# Fitting a nanobody to a Bilophila flavodoxin family protein

A tryptophan sat on a strand flanked by helices, the most distinctive residue of our site on a flavodoxin family protein from Bilophila wadsworthia. Nothing was measured at the bench: all structures and binding effects were computed predictions.

The target: MINDDFSEDYQRLVSAEAIVWITPVYWHDLAENLKAFLDRLRRCETRRNHFLKGKKSLLVACAGGTGRGAIQCLDRLEDTLGHMDIVAVDRLPIIRFNREYMLPALLGAGRAFAAHIGQTASEEGV

The starting nanobody, numbered sequentially like the target: QVQLQESGGGLVQAGGSLRLSCTVSGRISDYYISGWFRQAAGKGREFVAAMLSSDGSTYHTDSVKGRFTISKDSAKNTMYLQMNSLKPEDTAVYYCAHIDGSPFFFVINPVDNWGQGTQVTVSS

Modelled complex:
């Protein structure tokens, strides 16, 4: 059973070269919605030819407060993605303390991530 | 598929102003990041400014803060870069970029993420 929003999101994921996962570290509402999405995604991948297997990901968690919740959220996200063989290349917590210096860091991470994706795609294409 | 078309580049004297436009066509979600990069001759692409669709937050690289302003017109699916107090160092090809997504992720498709570029030349 697939609604229009999920089908579009699934098509975006399947056709993407790489994925950047963004999770706010808000309490239960957003975590519950993300978990439900990931559970549905895992069921679709189990029924199909695992179109997301091997896709590279950058994981970003955004917290308004401390970094501990962001780290826990990133760990949980990576475990869930791992059940679909989606590959986490890096994990970036953004919190109140580090927000100012994380913009340059995100630019560097994005540049490195783009270079990594190009290398991996070339190797697979050979 | 998303298609990007930049316009508004040209030749301008130092201290002058230009406004770049980027029109985004195709299927767009409500959740995206749009922005501008630039590439001077012989250099790599450099981040200039970005805007998140979710809350309208904007980010500018330090060298353009206070001089450049990113904005959008949602009715026209058009993003703008207002460039004031232009310097010769701002001479580059300016590219708009668009990253489509959902509340939970953004997808990377390098062919679809960039426009073709528009030249900005600032003479002294």
């Amino acid at each position: 059973m697939i609604n229009d929003d999920f089908s579009e999101d699934y098509q975006r994921l399947v056709s993407a070269e790489a994925i950047v996962w963004i999770t706010p570290v808000y309490w239960h509402d957003l975590a519950e919605n993300l978990k439900a999405f990931l559970d549905r995604l895992r069921r679709c991948e189990t029924r199909r030819n695992h179109f997301l297997k091997g896709k590279k990901s950058l994981l970003v968690a955004c917290a308004g407060g401390t970094g501990r919740g962001a780290i826990q959220c990133l760990d949980r996200l990576e475990d869930t993605l791992g059940h679909m063989d989606i590959v986490a290349v890096d994990r970036l917590p953004i919190i109140r303390f580090n927000r100012e210096y994380m913009l340059p860091a995100l630019l560097g991470a994005g540049r490195a991530f783009a270079a990594h994706i190009g290398q991996t795609a070339s190797e697979e294409g050979v | 598929q998303v298609q990007l078309q930049e316009s508004g580049g040209g030749l301008v004297q130092a201290g002058g102003s230009l406004r770049l436009s980027c029109t985004v066509s195709g299927r767009i979600s409500d959740y995206y990041i749009s922005g501008w990069f630039r590439q001077a001759a012989g250099k790599g692409r450099e981040f200039v400014a970005a805007m998140l669709s979710s809350d309208g937050s904007t980010y500018h690289t330090d060298s353009v803060k206070g001089r450049f302003t990113i904005s959008k017109d949602s009715a026209k699916n058009t993003m703008y870069l207002q460039m004031n107090s232009l310097k010769p160092e701002d001479t580059a090809v300016y590219y708009c970029a668009h990253i489509d997504g959902s509340p939970f992720f953004f997808v990377i498709n390098p062919v679809d993420n960039w426009g073709q570029g528009t030249q900005v030349t600032v003479s002294s």

That tryptophan was the target's W21. The binder's CDR3 ran alongside its strand, hydrogen bonding backbone to backbone between E17 and I22. Each round altered the best design so far, the parent. Throughout, replaced residues belong to the binder, and the partners they touch belong to the target.

## Round 1: G101→F and P103→A

We began in CDR3, where G101 grazed R12 and P103 grazed I22. Here's what replacing both did in the prediction: it lowered affinity sharply. No reliable complex emerged. Glycine and proline both shape a backbone, so the loop may have lost a turn it needed.

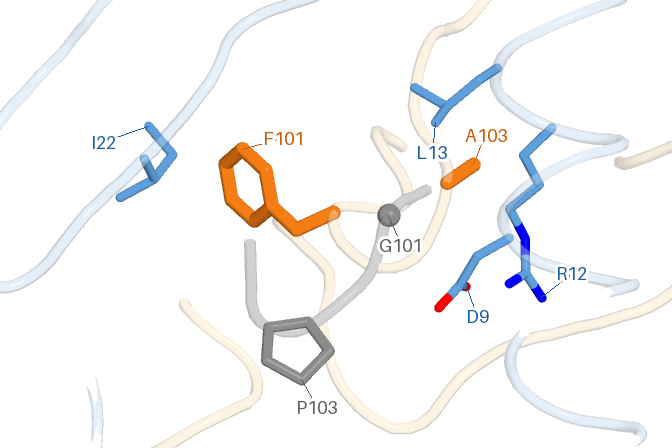
G101→F and P103→A, laid onto the parent's pose near target D9, R12, L13 and I22, with old side chains gray, new ones orange and target residues blue. Throughout, dashed lines are the polar contacts of just the one model drawn; the description keeps to bonds found in a majority of the models.

## Round 2: D30→S, S34→T, I99→L and N109→S

D30 and S34 in CDR1 and I99 in CDR3 had no lasting partners, while N109 hydrogen bonded to the backbone of E17. These replacements left the predicted hold about as it was, and none was kept. L99 reached L107, but S109 only brushed E17, so gain and loss may have cancelled.

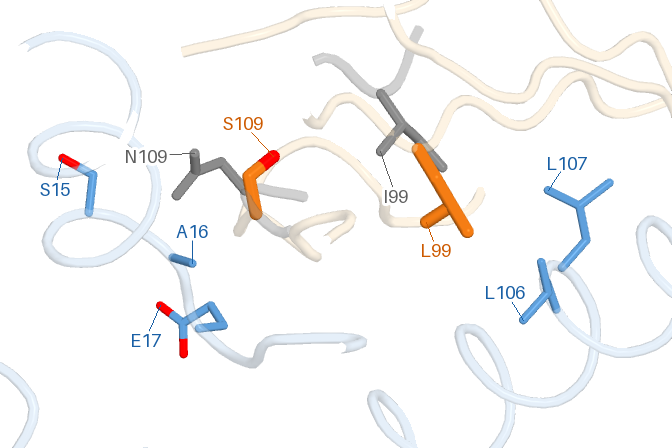
N109→S and I99→L near target S15, A16, E17, L106 and L107.

## Round 3: D100→N, G101→R, F105→Y and P110→A

Within CDR3, D100 formed a salt bridge with R12, which G101 grazed. F105 nestled among D9, L13, I19, W21 and F37, and P110 rested on E17. Should all four be replaced, the model said, recognition would deteriorate badly. It found no dependable arrangement. An arginine near R12 or a hydroxyl in a greasy pocket could each have been costly.

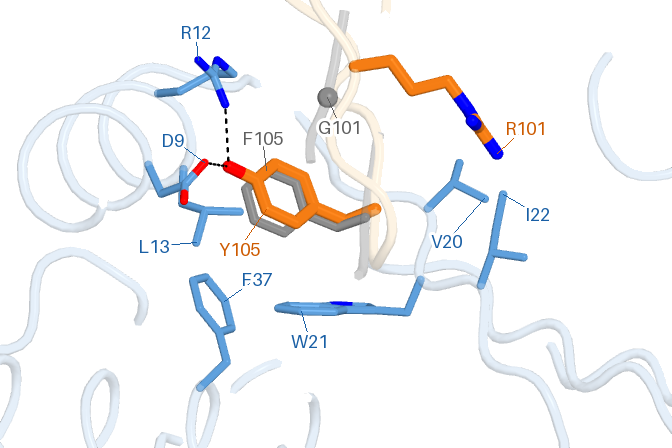
F105→Y and G101→R near target D9, R12, L13, W21 and F37.

## Round 4: S29→A, I99→L, F106→L and V111→N

S29 in CDR1 skimmed R12, and I99 and V111 lacked stable contacts. F106 paired its backbone with V20 and leaned on I22. Our model suggested that these replacements enhanced recognition, and this design became the parent.

The new leucine at 106 kept both interactions, and L99 met L107. The binder shifted, setting its I33 against the target's L103, L106 and L107 while giving up the salt bridge to R12. Broader hydrophobic burial probably outweighed that loss, though no single replacement could claim the credit.

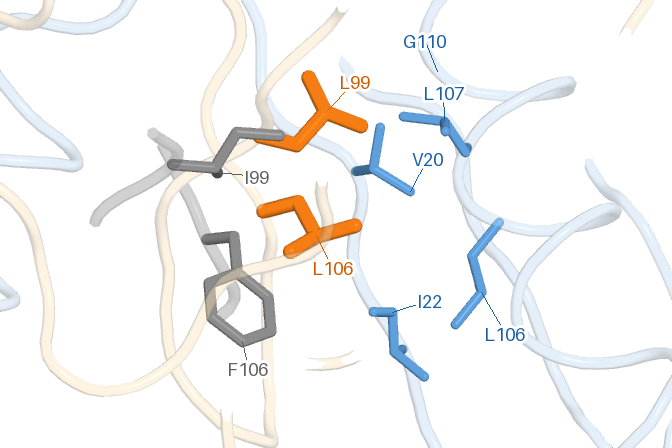
F106→L and I99→L near target V20, I22, L106 and L107.

## Round 5: D30→S and L52→R

D30 was still without a partner, and L52 in CDR2 lay against L103. If both were replaced, binding was likely to be better, so both went forward. R52 still lay on L103, as arginine's long aliphatic stem allows, and the binder's P110 gained A114 and I117. The contacts did not clearly explain the improvement.

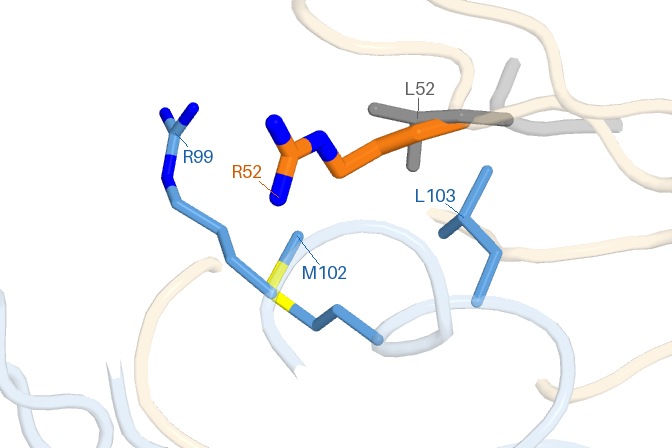
L52→R beside target R99, M102 and L103.

## Round 6: A50→M, R52→L, S102→Y and P103→Y

In CDR2, A50 and R52 both pressed on L103; in CDR3, S102 skimmed D9 and P103 skimmed I22. With these replacements, the modelled association seemed to deteriorate greatly, and the parent stayed.

The tyrosines made new hydrogen bonds, Y102 to R12 and Y103 to N33. But the binder moved, M50 scarcely reached L103, and its L52 and I33 both left that residue. New polar contacts apparently could not pay for lost hydrophobic ones.

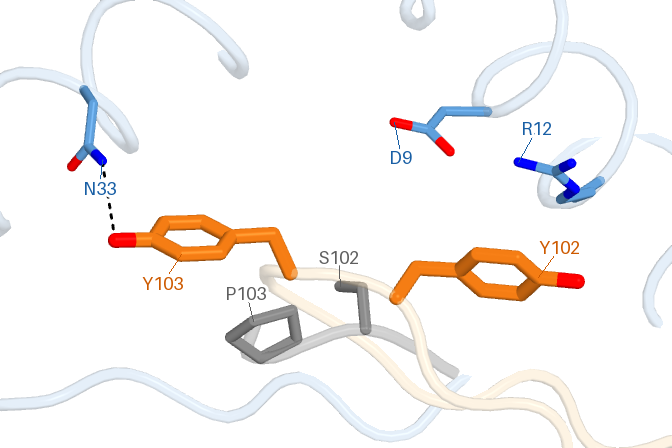
S102→Y and P103→Y near target D9, R12 and N33.

## Round 7: Y59→F and P110→M

Y59 in CDR2 rested on E100, and P110 on E17, A114 and I117. Here's what this pair did: it kept predicted affinity essentially unchanged, so it was not adopted. F59 added Y101 and P104, while M110 hydrogen bonded to E17 and traded A114 for G118. The effects may have been small or opposed.

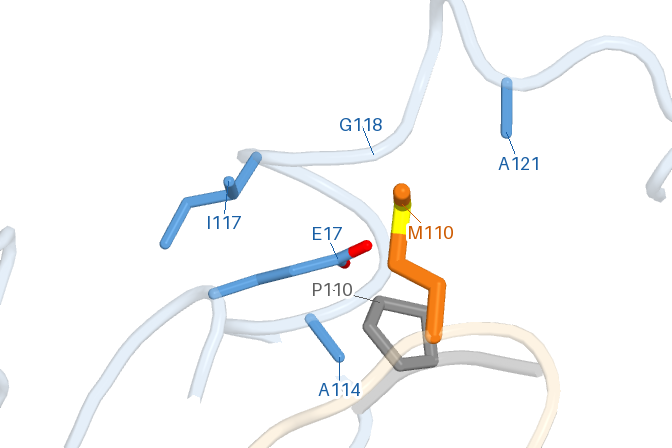
P110→M near target E17, A114, I117 and G118.

## Round 8: G35→L, A50→L, F104→K and I108→V

G35 in CDR1 grazed L107, and A50 touched L103. F104 paired with the backbone of I22 and lay against N33, L34 and F37. I108 paired with E17 and A18, its side chain among A18, V20, G110 and A114. The replacements left the computed hold far looser and were discarded.

The backbone bonds survived, but V108 packed only against A18, K104 lost N33, and neither leucine found a partner. Strand pairing seemingly was not enough without well-fitted side chains.

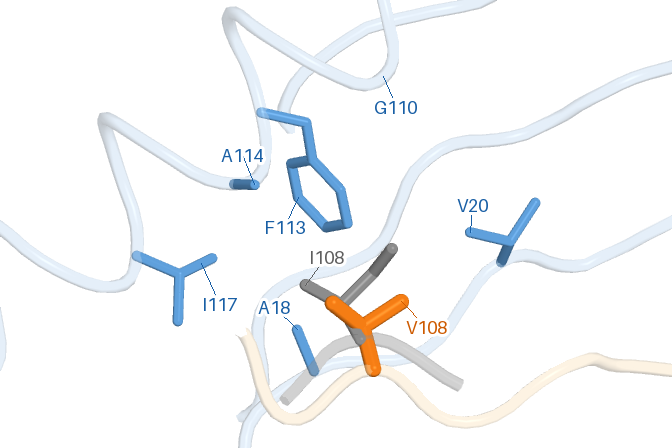
I108→V near target A18, V20, G110, F113 and A114.

## Round 9: Y59→F and D100→P

Y59 again started on E100, and D100 by now had no stable partner. Should both be replaced, recognition was predicted to improve, and this became the parent.

F59 spread across E100, Y101 and P104, while P100 made no lasting contact. Since Y59→F had also appeared in a neutral round, proline may have helped by stiffening CDR3, but neither was tested alone.

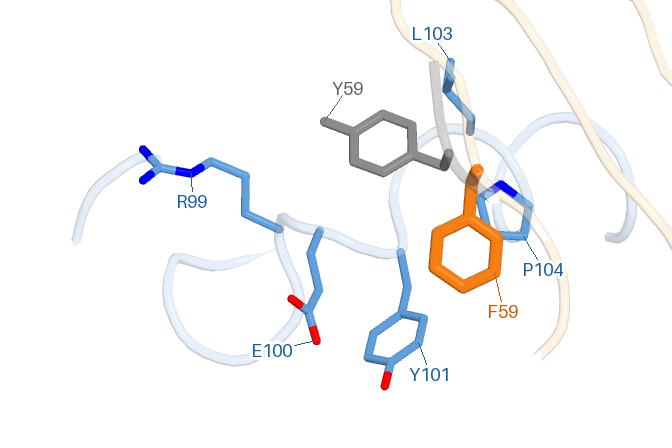
Y59→F near target E100, Y101, L103 and P104.

## Round 10: L99→F and I108→P

L99 touched L107, and I108 paired with E17 and A18 while filling the space among A18, V20, G110, F113 and A114. Our model suggested that these replacements severely hindered recognition, and they were dropped. No trustworthy complex formed. Proline has no backbone NH to donate, which could have broken the strand pairing; the larger F99 might also have crowded L107.

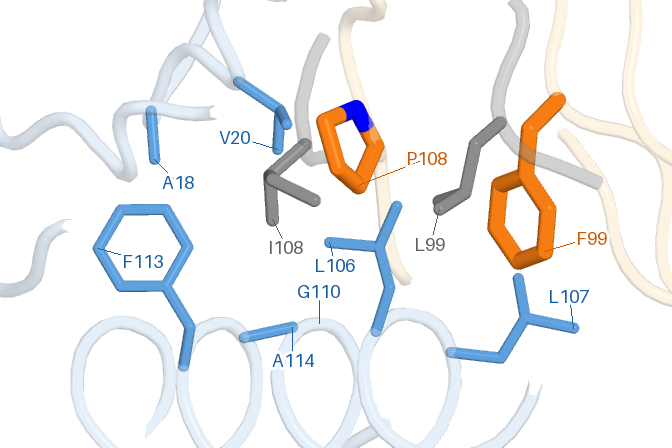
I108→P and L99→F near target A18, V20, L107, F113 and A114.

## Round 11: R52→L and L106→I

R52 lay on L103, and the binder's L106 paired with V20 and touched I22. If both were replaced, binding was likely to be much poorer, so the parent stood. I106 kept the backbone bond but lost I22, and L52 lost L103. The binder shifted and its I33 came off the target's leucines, a plausible source of the cost.

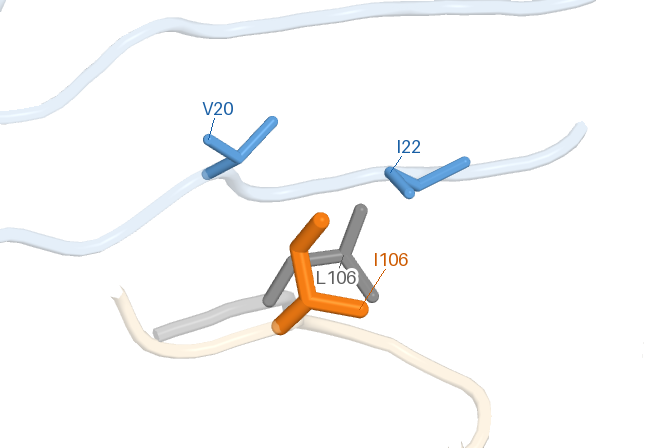
L106→I beside target V20 and I22.

## Round 12: I33→D and S57→L

I33 in CDR1 covered the target's L103, L106 and L107, and S57 in CDR2 skimmed L103. With this pair, the predicted association seemed to deteriorate steeply, and neither was kept. Both new residues lacked partners, and the shifted binder's F37 lost L107 and R111. A carboxylate is expensive to bury against leucines, making D33 the likelier cause.

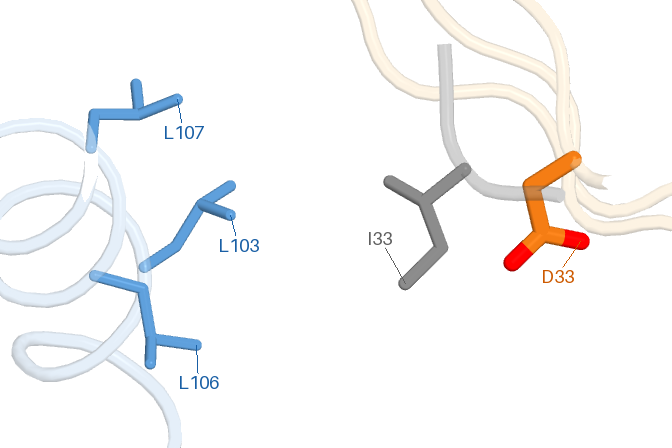
I33→D near target L103, L106 and L107.

## Round 13: I28→W and F105→N

I28 in CDR1 brushed R12, while F105 sat among D9, L13, W21 and F37. Here's what these replacements did: they lowered computed affinity drastically and were set aside. The model could not place the binder with confidence. A small polar asparagine presumably left the aromatic pocket unfilled, though the bulky W28 may have contributed.

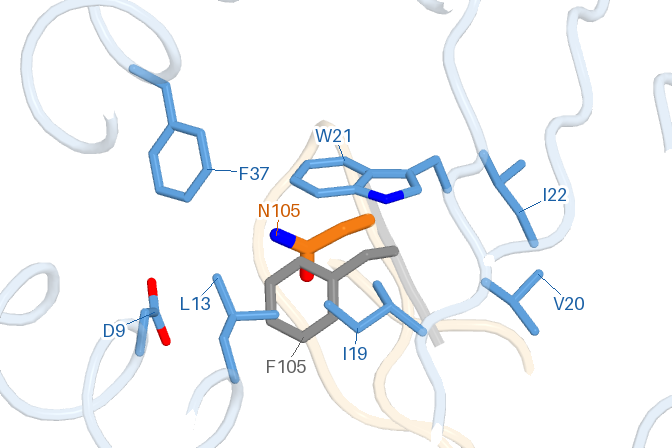
F105→N near target D9, L13, W21 and F37.

## Round 14: F104→R and L106→G

F104 lay against N33, L34 and F37, and the binder's L106 against I22; both also bonded to the target strand. Replacing them left the predicted hold much looser, with no credible complex, so the parent remained. Arginine brought charge to a largely nonpolar patch, and glycine removed packing and added flexibility. Either could have unsettled the pairing.

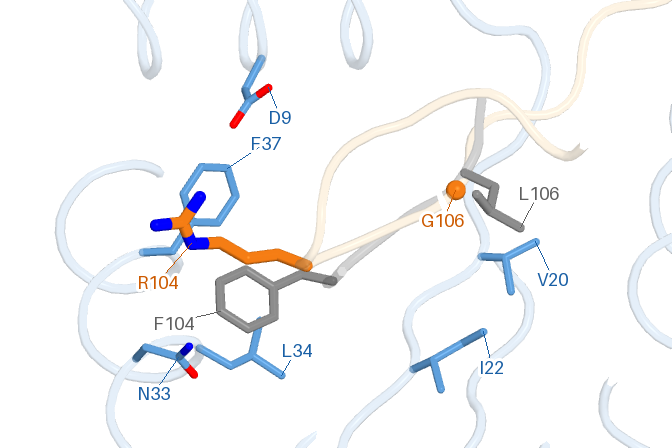
F104→R and L106→G near target V20, I22, N33, L34 and F37.

## Round 15: F59→Y and L106→I

F59 spanned E100, Y101 and P104, and the binder's L106 still engaged V20 and I22. Should both be replaced, recognition was expected to deteriorate strongly, and the variant was rejected.

Y59 lost Y101, and the binder's A97 lost L107, yet I106 touched both V20 and I22. These modest changes did not explain so large a drop. Isoleucine at 106 had now twice accompanied one, though never alone.

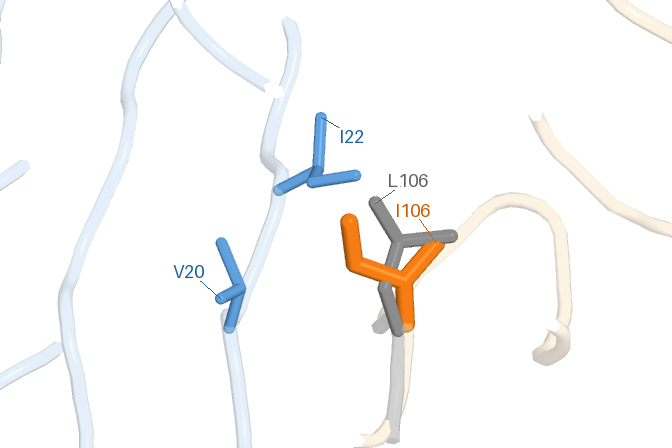
L106→I near target V20 and I22.

## Round 16: L106→W and P110→Y

The binder's L106 held V20 and I22, and P110 rested on E17 and A114. Our model suggested that these replacements greatly hindered recognition, and they were not retained. W106 preserved the local contacts, but Y110 lost A114, and the binder moved, pulling its I33 off the target's leucines. The added bulk probably changed how it seated.

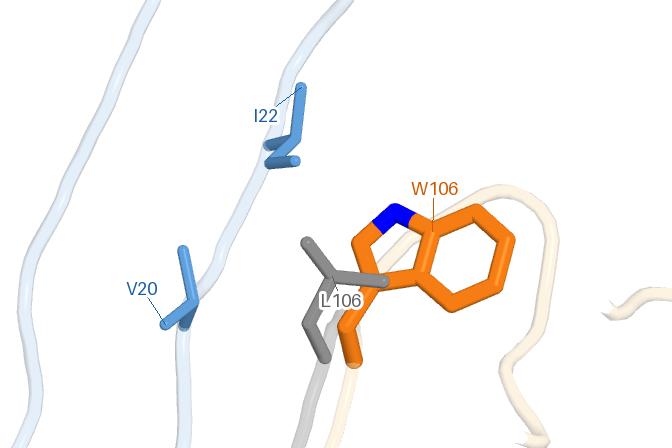
L106→W beside target V20 and I22.

## What the target wanted

The best design came from round 9, with a confidently modelled interface and far better predicted binding than the start. It carried S29→A, D30→S, L52→R, Y59→F, I99→L, D100→P, F106→L and V111→N.

Its sequence: QVQLQESGGGLVQAGGSLRLSCTVSGRIASYYISGWFRQAAGKGREFVAAMRSSDGSTFHTDSVKGRFTISKDSAKNTMYLQMNSLKPEDTAVYYCAHLPGSPFFLVINPNDNWGQGTQVTVSS

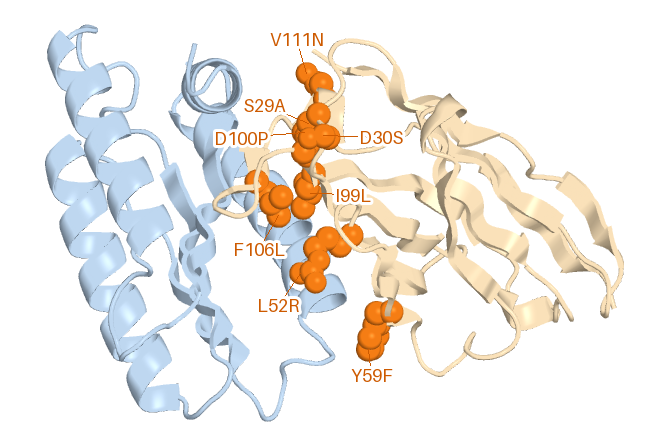
The whole final complex, target pale blue and binder pale orange, with side chains that differ from the start as orange spheres.

The predictions favored a CDR3 paired with the target strand through the backbones of binder positions 104, 106 and 108. They favored phenylalanine at 104 and 105, against the target's F37 and W21, leucine at 106 over I22, and isoleucine at 108 reaching toward F113 and A114.

They also favored covering the target helix around L103 and L107 with the binder's I33, F37, F47, A50, L99 and the stem of R52, with F59 reaching the neighboring Y101 and P104. The salt bridge to the target's R12 appeared dispensable.

Because replacements always came in groups, the warnings were inferences. On the binder, the predictions argued against charge at 33 or 104, polar groups at 105, bulk at 50, valine or proline at 108, and isoleucine, glycine or tryptophan at 106. Above all, they favored keeping the strand pairing and the cover over the target's leucines together.